# Substitutions in a minibinder against a bacterial nucleotidyltransferase

The binder covered a surface of the nucleotidyltransferase formed by a helix near the C terminus, the end of an earlier helix with the loop following it, and a loop from the N-terminal region. The 63-residue minibinder met this surface mainly with its β-strands and their connecting loops. All complexes were modelled, and every binding outcome was predicted from them rather than measured.

Target sequence: MSKNHYSDYDEDTTARCERALVTLLGDVGPWGNRIYLAGGLAPRYIVGSLPEGARPHVGTTDVDLVIGLTVDADSDETYRTLENNLRKSGFEPENSFRWKRQVDGVTILVEFMCDTDQVEPGRIFRPKQGLGTKLGAFNVRGAQLIAKDFTEHSLEADRLDDGGRSRVTVRVANILSYTVLKILAFQDRHENKDAYDLIYCLLNFGDGPEDAGRTAANSAIYGAAQVHEATHLLAQRFAAAENDGPHAYANFLAEGSDRDEPARLRQEAVAVVRAFLAAAGF

Starting binder sequence: MDDFFDSYDFDFAGEFRFGGGTFRVFRNKNTGRYLVEFDGDWRVMNERAFRRFLRARLARRRR

The two are predicted to dock like this:
């Protein structure tokens, strides 16, 4: 047994999230086609395997696990089914779009997002389900694109309830739809983690940001106006090391650390975005 | 050479002189990928791409 491998702790954290995913998604039936993983541990599935010794995505703390799911605003049945599954599985609402449960001393947070014109971006959407229904979703620009740009992953894990072992198909945002989601979120809420998530995925996708760009160039959403808006914004925010994008990336990595923000991290972010955009043709 | 001492995220992997300029090379400790600087231009490469890059530059060296 090796306690010095970082992956041992990552496997335990990932396993808890995967148990939550199979529990929540195992009973949705045909509504599973309306649910996509786009936050929390989504980068793990987007980038796949990492080189030995590489640091995994910092998507959660050792206390909290976050699962970000997108849900179509048009599907009241999906919201009702998910709420039933959340409650059966011991999740309690922290608010309408964020639900939580303790598992082995770790808090698992499940967050729900949608992309709808029924409310303004940044507002909580609640389906018309009547009195007593609590589940809603945070309205986020770009999330609707994921339905046309995702990958499927087979996932098998023990359920959090007494339902035994279950296998589900998880639909995960692909690199282009994920990038669009993250740069638009960065523009709208100015969080350093959005820049970190974005650069992490582009840097580690396949053989690097050029592979991410080639994948983006072949995406069904490549010609969408919102994609071109987002990639233009990406180019602006990451044009040079002094821009806010590279600073947000480097600052996130420096948080909780005594070290100075490294200039090389900012240059890395610029180089990653430049390579992605060039390979994609943007 | 103060860049050599920022070792939290990168290790310095070397300097290479070519055509009157200097390539500075850093290996990202967290990803194993290379960050290469020349004349203010920065690129990221995996190890295979870096070896090809280095081989191509050495083949064009003038002496």
């Amino acid at each position: 047994m090796s306690k010095n491998h970082y992956s041992d702790y990552d496997e335990d954290t990932t396993a808890r999230c995967e148990r939550a995913l199979v529990t929540l998604l195992g009973d949705v039936g045909p509504w599973g086609n309306r649910i996509y993983l786009a936050g929390g541990l989504a980068p793990r599935y987007i980038v796949g395997s990492l080189p030995e010794g590489a640091r995994p995505h910092v998507g959660t703390t050792d206390v909290d696990l976050v699962i970000g799911l997108t849900v179509d605003a048009d599907s009241d049945e999906t919201y009702r089914t998910l709420e039933n599954n959340l409650r059966k599985s011991g999740f309690e609402p922290e608010n309408s779009f964020r639900w939580k449960r303790q598992v082995d001393g770790v808090t698992i947070l499940v967050e729900f997002m949608c992309d709808t014109d029924q409310v303004e971006p940044g507002r909580i959407f609640r389906p018309k389900q009547g009195l007593g229904t609590k589940l809603g979703a945070f309205n986020v620009r770009g999330a609707q694109l994921i339905a046309k740009d995702f990958t499927e992953h087979s996932l098998e894990a023990d359920r959090l309830d007494d339902g035994g072992r279950s296998r589900v198909t998880v639909r995960v945002a692909n690199i282009l739809s994920y990038t669009v989601l993250k740069i638009l979120a960065f523009q709208d809420r100015h969080e350093n983690k959005d820049a970190y998530d974005l650069i992490y995925c582009l840097l580690n996708f396949g053989d690097g940001p050029e592979d991410a760009g080639r994948t983006a160039a072949n995406s069904a959403i490549y010609g969408a106006a919102q994609v071109h808006e987002a990639t233009h914004l990406l180019a602006q925010r990451f044009a040079a090391a002094e821009n806010d994008g590279p600073h947000a990336y480097a600052n996130f990595l420096a948080e909780g650390s005594d070290r100075d923000e490294p200039a090389r991290l900012r240059q890395e972010a610029v180089a990653v975005v430049r390579a992605f955009l060039a390979a994609a043709g943007f | 050479m103060d860049d050599f001492f920022d070792s939290y995220d990168f290790d310095f992997a070397g300097e290479f002189r070519f055509g009157g300029g200097t390539f500075r090379v850093f290996r990202n400790k967290n990803t194993g990928r290379y960050l290469v600087e020349f004349d203010g231009d920065w690129r990221v490469m995996n190890e295979r791409a870096f070896r090809r890059f280095l081989r191509a530059r050495l083949a064009r060296r003038r002496r």

Each round introduced substitutions into the template, the best design up to that point, and was judged against it.

## Round 1: L35A

Binder Leu35, in the third strand, rested against target Arg264 and Glu268 on the C-terminal helix. L35A was evaluated, and the result was predicted to be a far looser binder than the template. The variant could not be placed reliably on the target. Alanine probably lacked the reach to cover the aliphatic portions of these long, charged side chains.

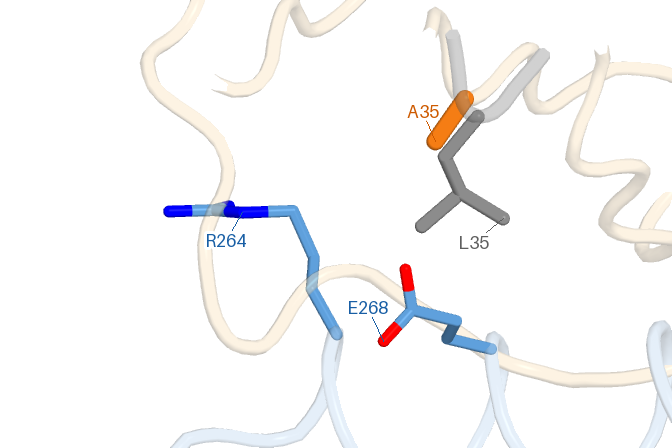
L35A, overlaid on the earlier pose, with the old side chain in gray, the new one in orange and target Arg264 and Glu268 in blue. The close-ups each come from a single predicted structure, whose polar contacts are dashed; the text follows the consensus of the predictions, so the two can differ.

## Round 2: N30K

Binder loop residue Asn30 lay against target Arg55, and their backbones shared a hydrogen bond. In predicted binding, the N30K variant was impaired. No dependable binding arrangement emerged. Lysine could in principle keep the backbone bond, so the cause may have been repulsion from Arg55 or a change in loop shape.

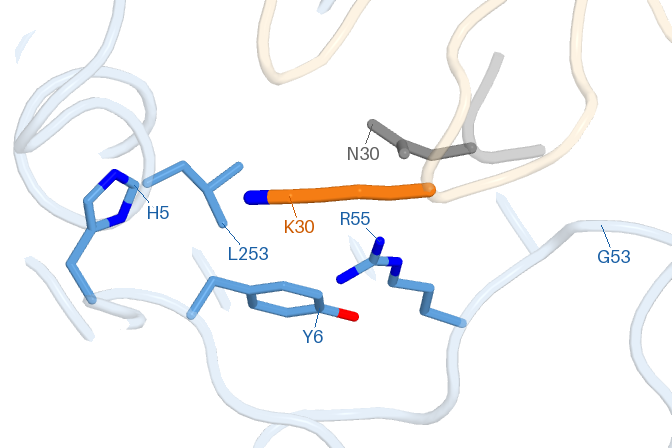
N30K, with target residues including Tyr6, Gly53 and Arg55.

## Round 3: F10H

Binder Phe10, in the first strand, contacted target Arg264, Leu265 and Glu268. Carrying F10H, the binder was predicted to bind worse than the template. Its position on the target became uncertain. The smaller, more polar histidine ring was presumably a poorer match for the leucine and the methylene groups around it.

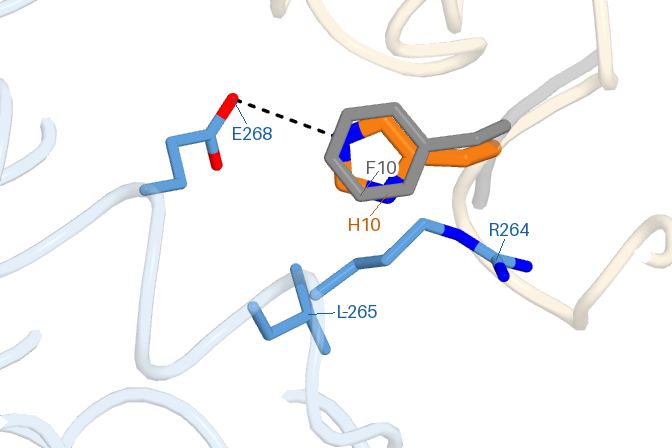
F10H, with target Arg264, Leu265 and Glu268.

## Round 4: F26M

Binder Phe26, in the second strand, leaned on target Arg264. The binder with F26M was a much weaker predicted hit than the template. Modelling gave no trustworthy complex. Because methionine is also hydrophobic, the loss suggested a need for the flat, rigid ring, either against the arginine or within the binder's fold.

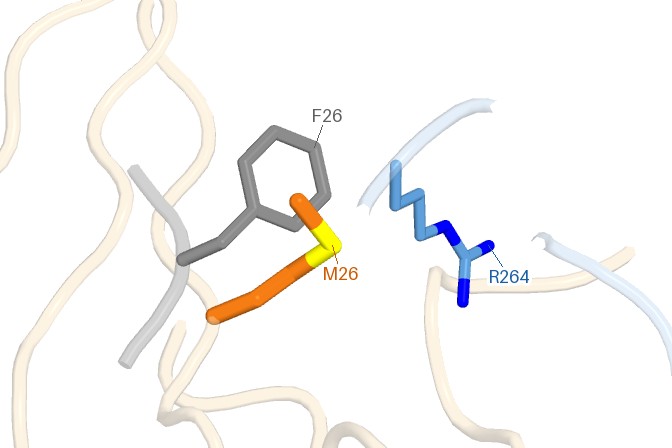
F26M, with target Arg264.

## Round 5: F26D

F26D replaced the same binder ring, beside target Arg264, with an acid. With this substitution, the complex was expected to form far less readily. There was no reliable pose in which to look for a salt bridge. Opposite charge apparently could not replace the aromatic surface, and aspartate is also generally unfavorable in β-strands.

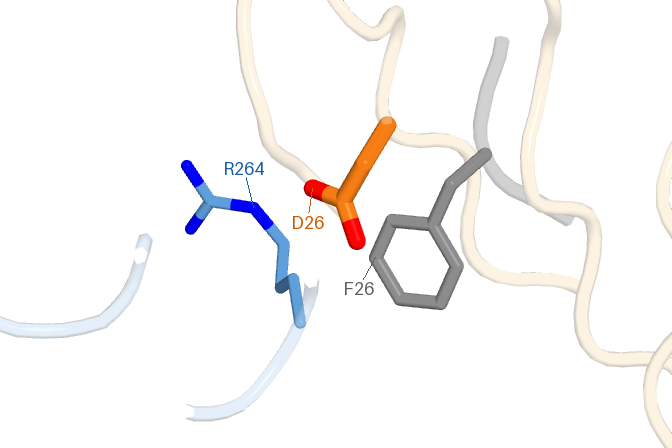
F26D, with target Arg264.

## Round 6: D9F+N30L+L35V

Binder Asp9 touched target Leu265, binder Asn30 paired with target Arg55, and binder Leu35 covered target Arg264 and Glu268. D9F+N30L+L35V greatly weakened predicted binding. The new contacts could not be established. Shortening residue 35 was a plausible cause, given the alanine result, but the three effects were not separable.

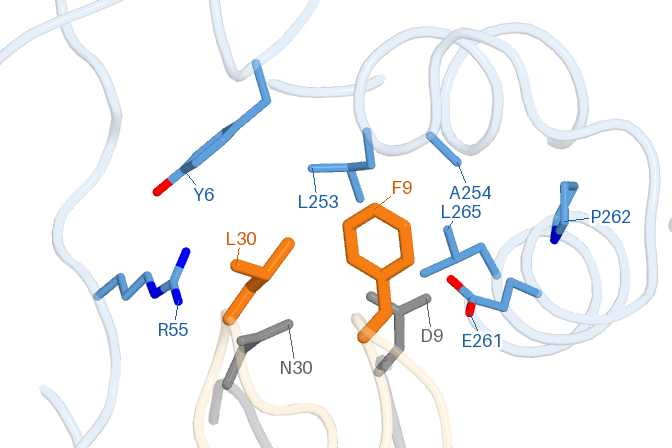
N30L and D9F, with target residues including Arg55, Leu253, Glu261 and Leu265.

## Round 7: Y8H+T31I+R48Y

Binder Tyr8 lay against target Arg259, while binder Thr31, in another loop, grazed target Pro51, Ala54, Leu203 and Asn204. Arg48, in the binder's helix, formed a salt bridge with target Asp207. When Y8H+T31I+R48Y was evaluated, it gave a far looser binder in the prediction. No convincing docking was found. Loss of the salt bridge or extra bulk at position 31 might have contributed, although no substitution was isolated.

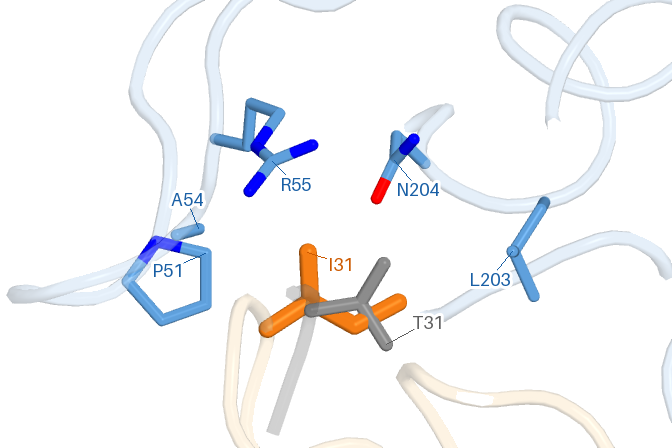
T31I, overlaid on the earlier pose, with target Pro51, Ala54, Arg55, Leu203 and Asn204.

## Round 8: T31S

T31S removed a methyl group from binder Thr31, which had only glancing contact with target Pro51, Ala54, Leu203 and Asn204. In modelled binding, the variant was improved, and it became the template. Serine brushed the same residues, so the contacts did not explain the gain. An unbranched side chain may have let the loop settle more easily.

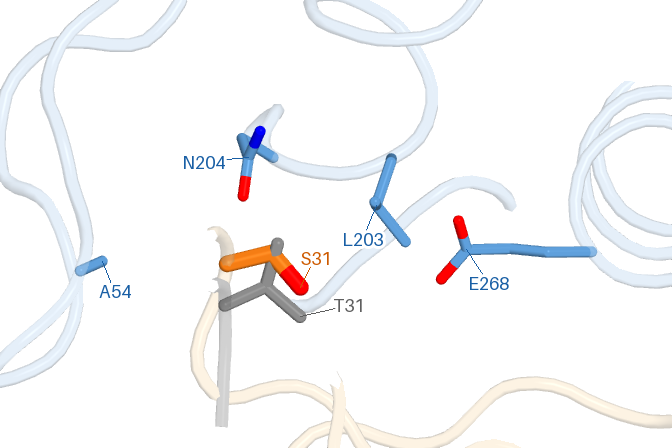
T31S, with target Ala54, Leu203, Asn204 and Glu268.

## Round 9: M1P+D9I+W42Y

Binder Met1 had no consistent partner, binder Asp9 touched target Leu265 from a loop, and Trp42, in the binder's fourth strand, lay against target Arg264 and Gln267. Carrying M1P+D9I+W42Y, the binder was predicted to bind better than the template, and all three substitutions were kept.

The binder shifted on the target. Its Ile9 now nestled against target Leu253, Glu261 and Leu265, with a backbone hydrogen bond to Glu261. Binder Tyr42 retained only the contact with target Gln267, and Pro1 stayed unengaged. Replacing an acid with a hydrophobic group between two leucines and beside a glutamate was a likely benefit, though it was not tested alone.

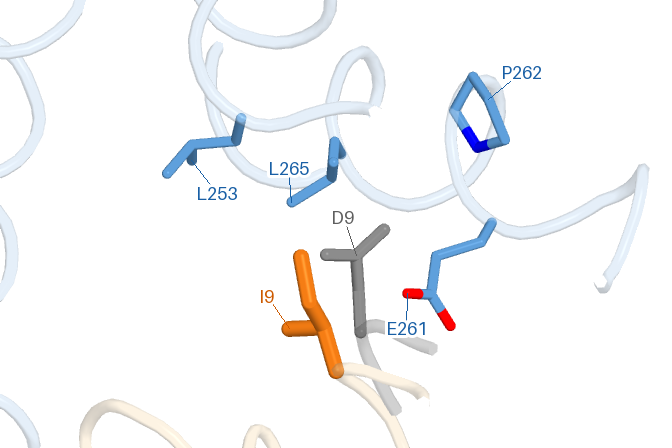
D9I, with target Leu253, Glu261, Pro262 and Leu265.

## Round 10: P1V+D2P+L35F

Binder Pro1 and Asp2 made no lasting contact, whereas binder Leu35 still sat on target Arg264 and Glu268. The binder with P1V+D2P+L35F was a far weaker predicted hit than the template. Its placement was unresolved. Crowding by phenylalanine seemed the simplest explanation, although the terminal changes could not be excluded.

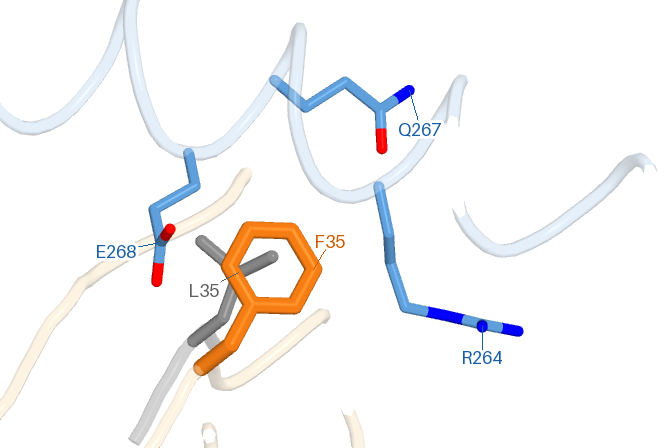
L35F, with target Arg264, Gln267 and Glu268.

## Round 11: S31M

In the current template, binder Ser31 rested on target Leu203. After S31M, the complex was expected to form much less readily. Methionine reached target Tyr200 as well as Leu203, and binder Arg33 gained contact with target Pro51. These added contacts did not account for the loss. Together with the preference for serine over threonine, the result suggested that bulk here strained the loop or its fit.

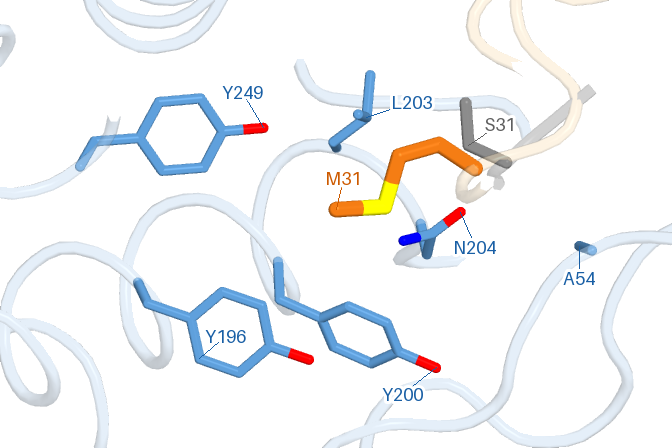
S31M, with target residues including Tyr200, Leu203 and Asn204.

## Round 12: G32K

Binder Gly32, at the start of the third strand, had no stable contact with the target. G32K improved predicted binding and was carried forward. Lysine lay along target Pro51, Gly53 and Ala54, probably using its long aliphatic stem to cover a loop that glycine could not reach. Nearby target Glu52 may have favored the positive charge, but no salt bridge was seen.

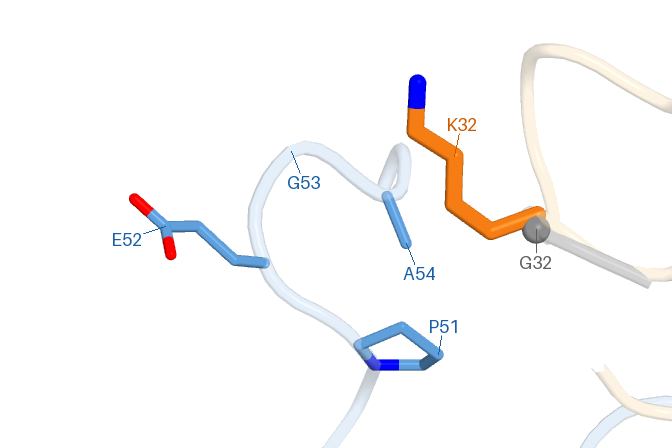
G32K, with target Pro51, Glu52, Gly53 and Ala54.

## Round 13: F10W+N30W+R43W

Binder Phe10 covered target Arg264, Leu265 and Glu268, binder Asn30 paired with target Arg55, and binder Arg43, in the fourth strand, skimmed target Ala271. Evaluation of F10W+N30W+R43W predicted a far looser binder than the template. No credible bound arrangement remained. The large indoles may have overfilled the sites at positions 10 and 30, but no single substitution could be blamed.

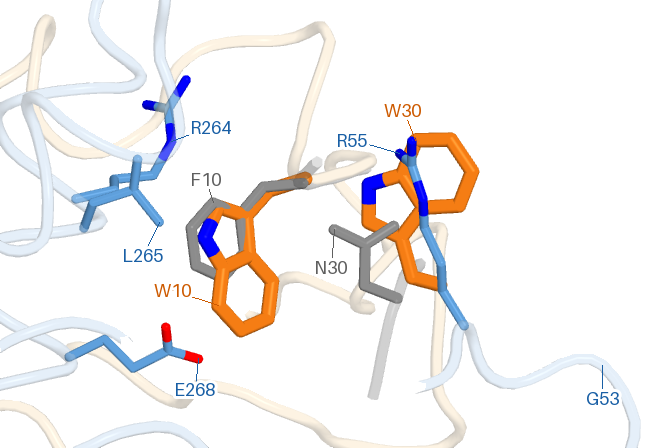
F10W and N30W, overlaid on the earlier pose, with target Gly53, Arg55, Arg264, Leu265 and Glu268.

## Round 14: D3S

Asp3, in the binder's N-terminal loop, had no regular target partner. In predicted binding, the D3S variant was essentially unchanged, and the template was retained. Serine likewise found no partner, consistent with a position outside the interface.

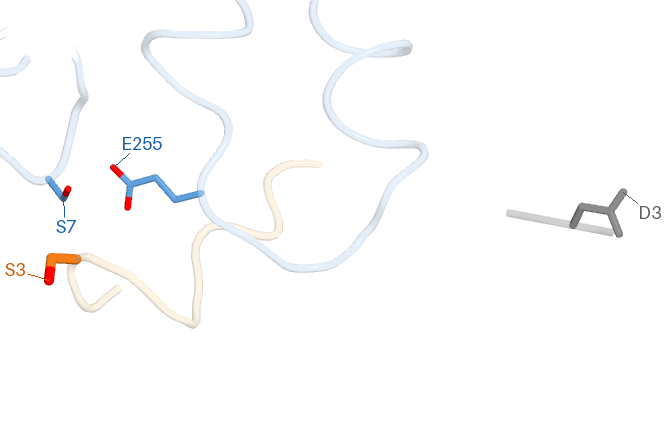
D3S, with the old binder overlaid on the new pose and target Ser7 and Glu255 shown.

## Round 15: Y8S+N46S+A49Q

Binder Tyr8 now lay against target Glu261 and hydrogen-bonded to it through the backbone. Binder loop residue Asn46 lightly touched target Asp207, and Ala49, in the binder's helix, had no persistent contact. Carrying Y8S+N46S+A49Q, the binder was predicted to bind better than the template, and the set was adopted.

Binder Ser8 hydrogen-bonded to target Glu261, binder Ser46 sat against target Asp207 and hydrogen-bonded to it, and binder Gln49 grazed target Asp207 and Glu210. Elsewhere, binder Arg33 gained a hydrogen bond to the backbone of target Leu203, and binder Val44 gained contact with target Val272. Small hydroxyl donors plausibly suited these acidic edges, although the gain belonged to the combination.

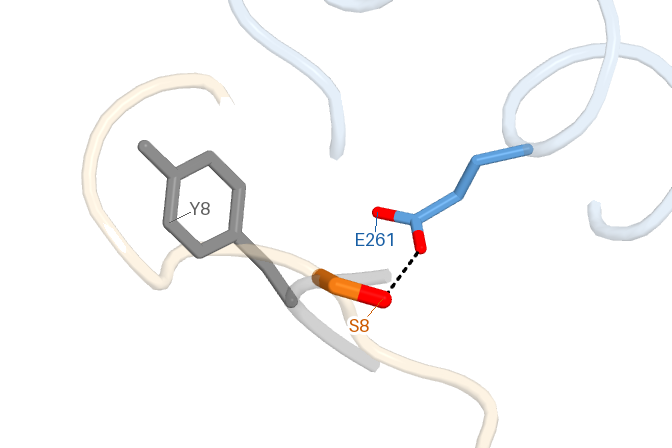
Y8S, with target Glu261.

## Final design: M1P+Y8S+D9I+T31S+G32K+W42Y+N46S+A49Q

The round 15 design was the best overall. It was predicted to bind far better than the starting binder, and its interface was modelled with confidence.

Final binder sequence: PDDFFDSSIFDFAGEFRFGGGTFRVFRNKNSKRYLVEFDGDYRVMSERQFRRFLRARLARRRR

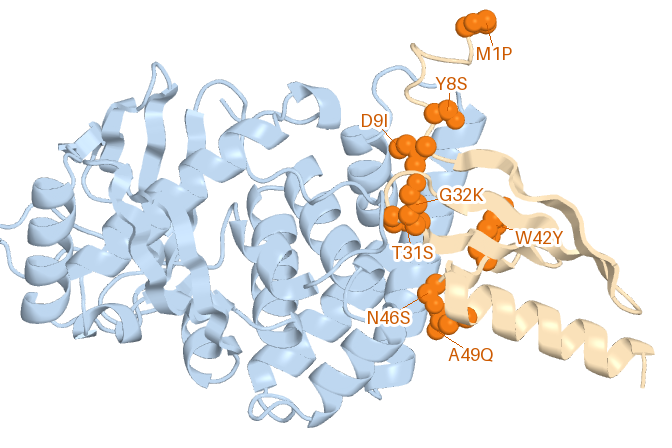
The final complex, with the target in pale blue, the binder in pale orange and side chains that differ from the start as orange spheres.

## What the predictions favored

The predictions favored a closely fitted hydrophobic patch, binder Phe10, Phe26 and Leu35, over target Arg264, Leu265 and Glu268. Binder Ile9 extended this patch, while binder Asn28 hydrogen-bonded to target Glu268, and binder Tyr42 and Val44 met target Gln267 and Val272. Between the target's Pro51–Arg55 loop and Leu203, the preferred binder residues were asparagine at 30, a small serine at 31 and a long lysine at 32, followed by Arg33 bonding to target backbone. At the acidic edges, the best design offered Ser8 to target Glu261, and Ser46 and Arg48 to target Asp207. The substitutions at binder positions 8, 9, 42 and 46 were supported only in combinations.

The predictions disfavored shrinking binder Leu35 to alanine, removing the ring at 26, and placing histidine at 10, lysine at 30 or methionine at 31. Combinations that put larger aromatics at 10, 30 or 35, or removed Arg48, also fared poorly.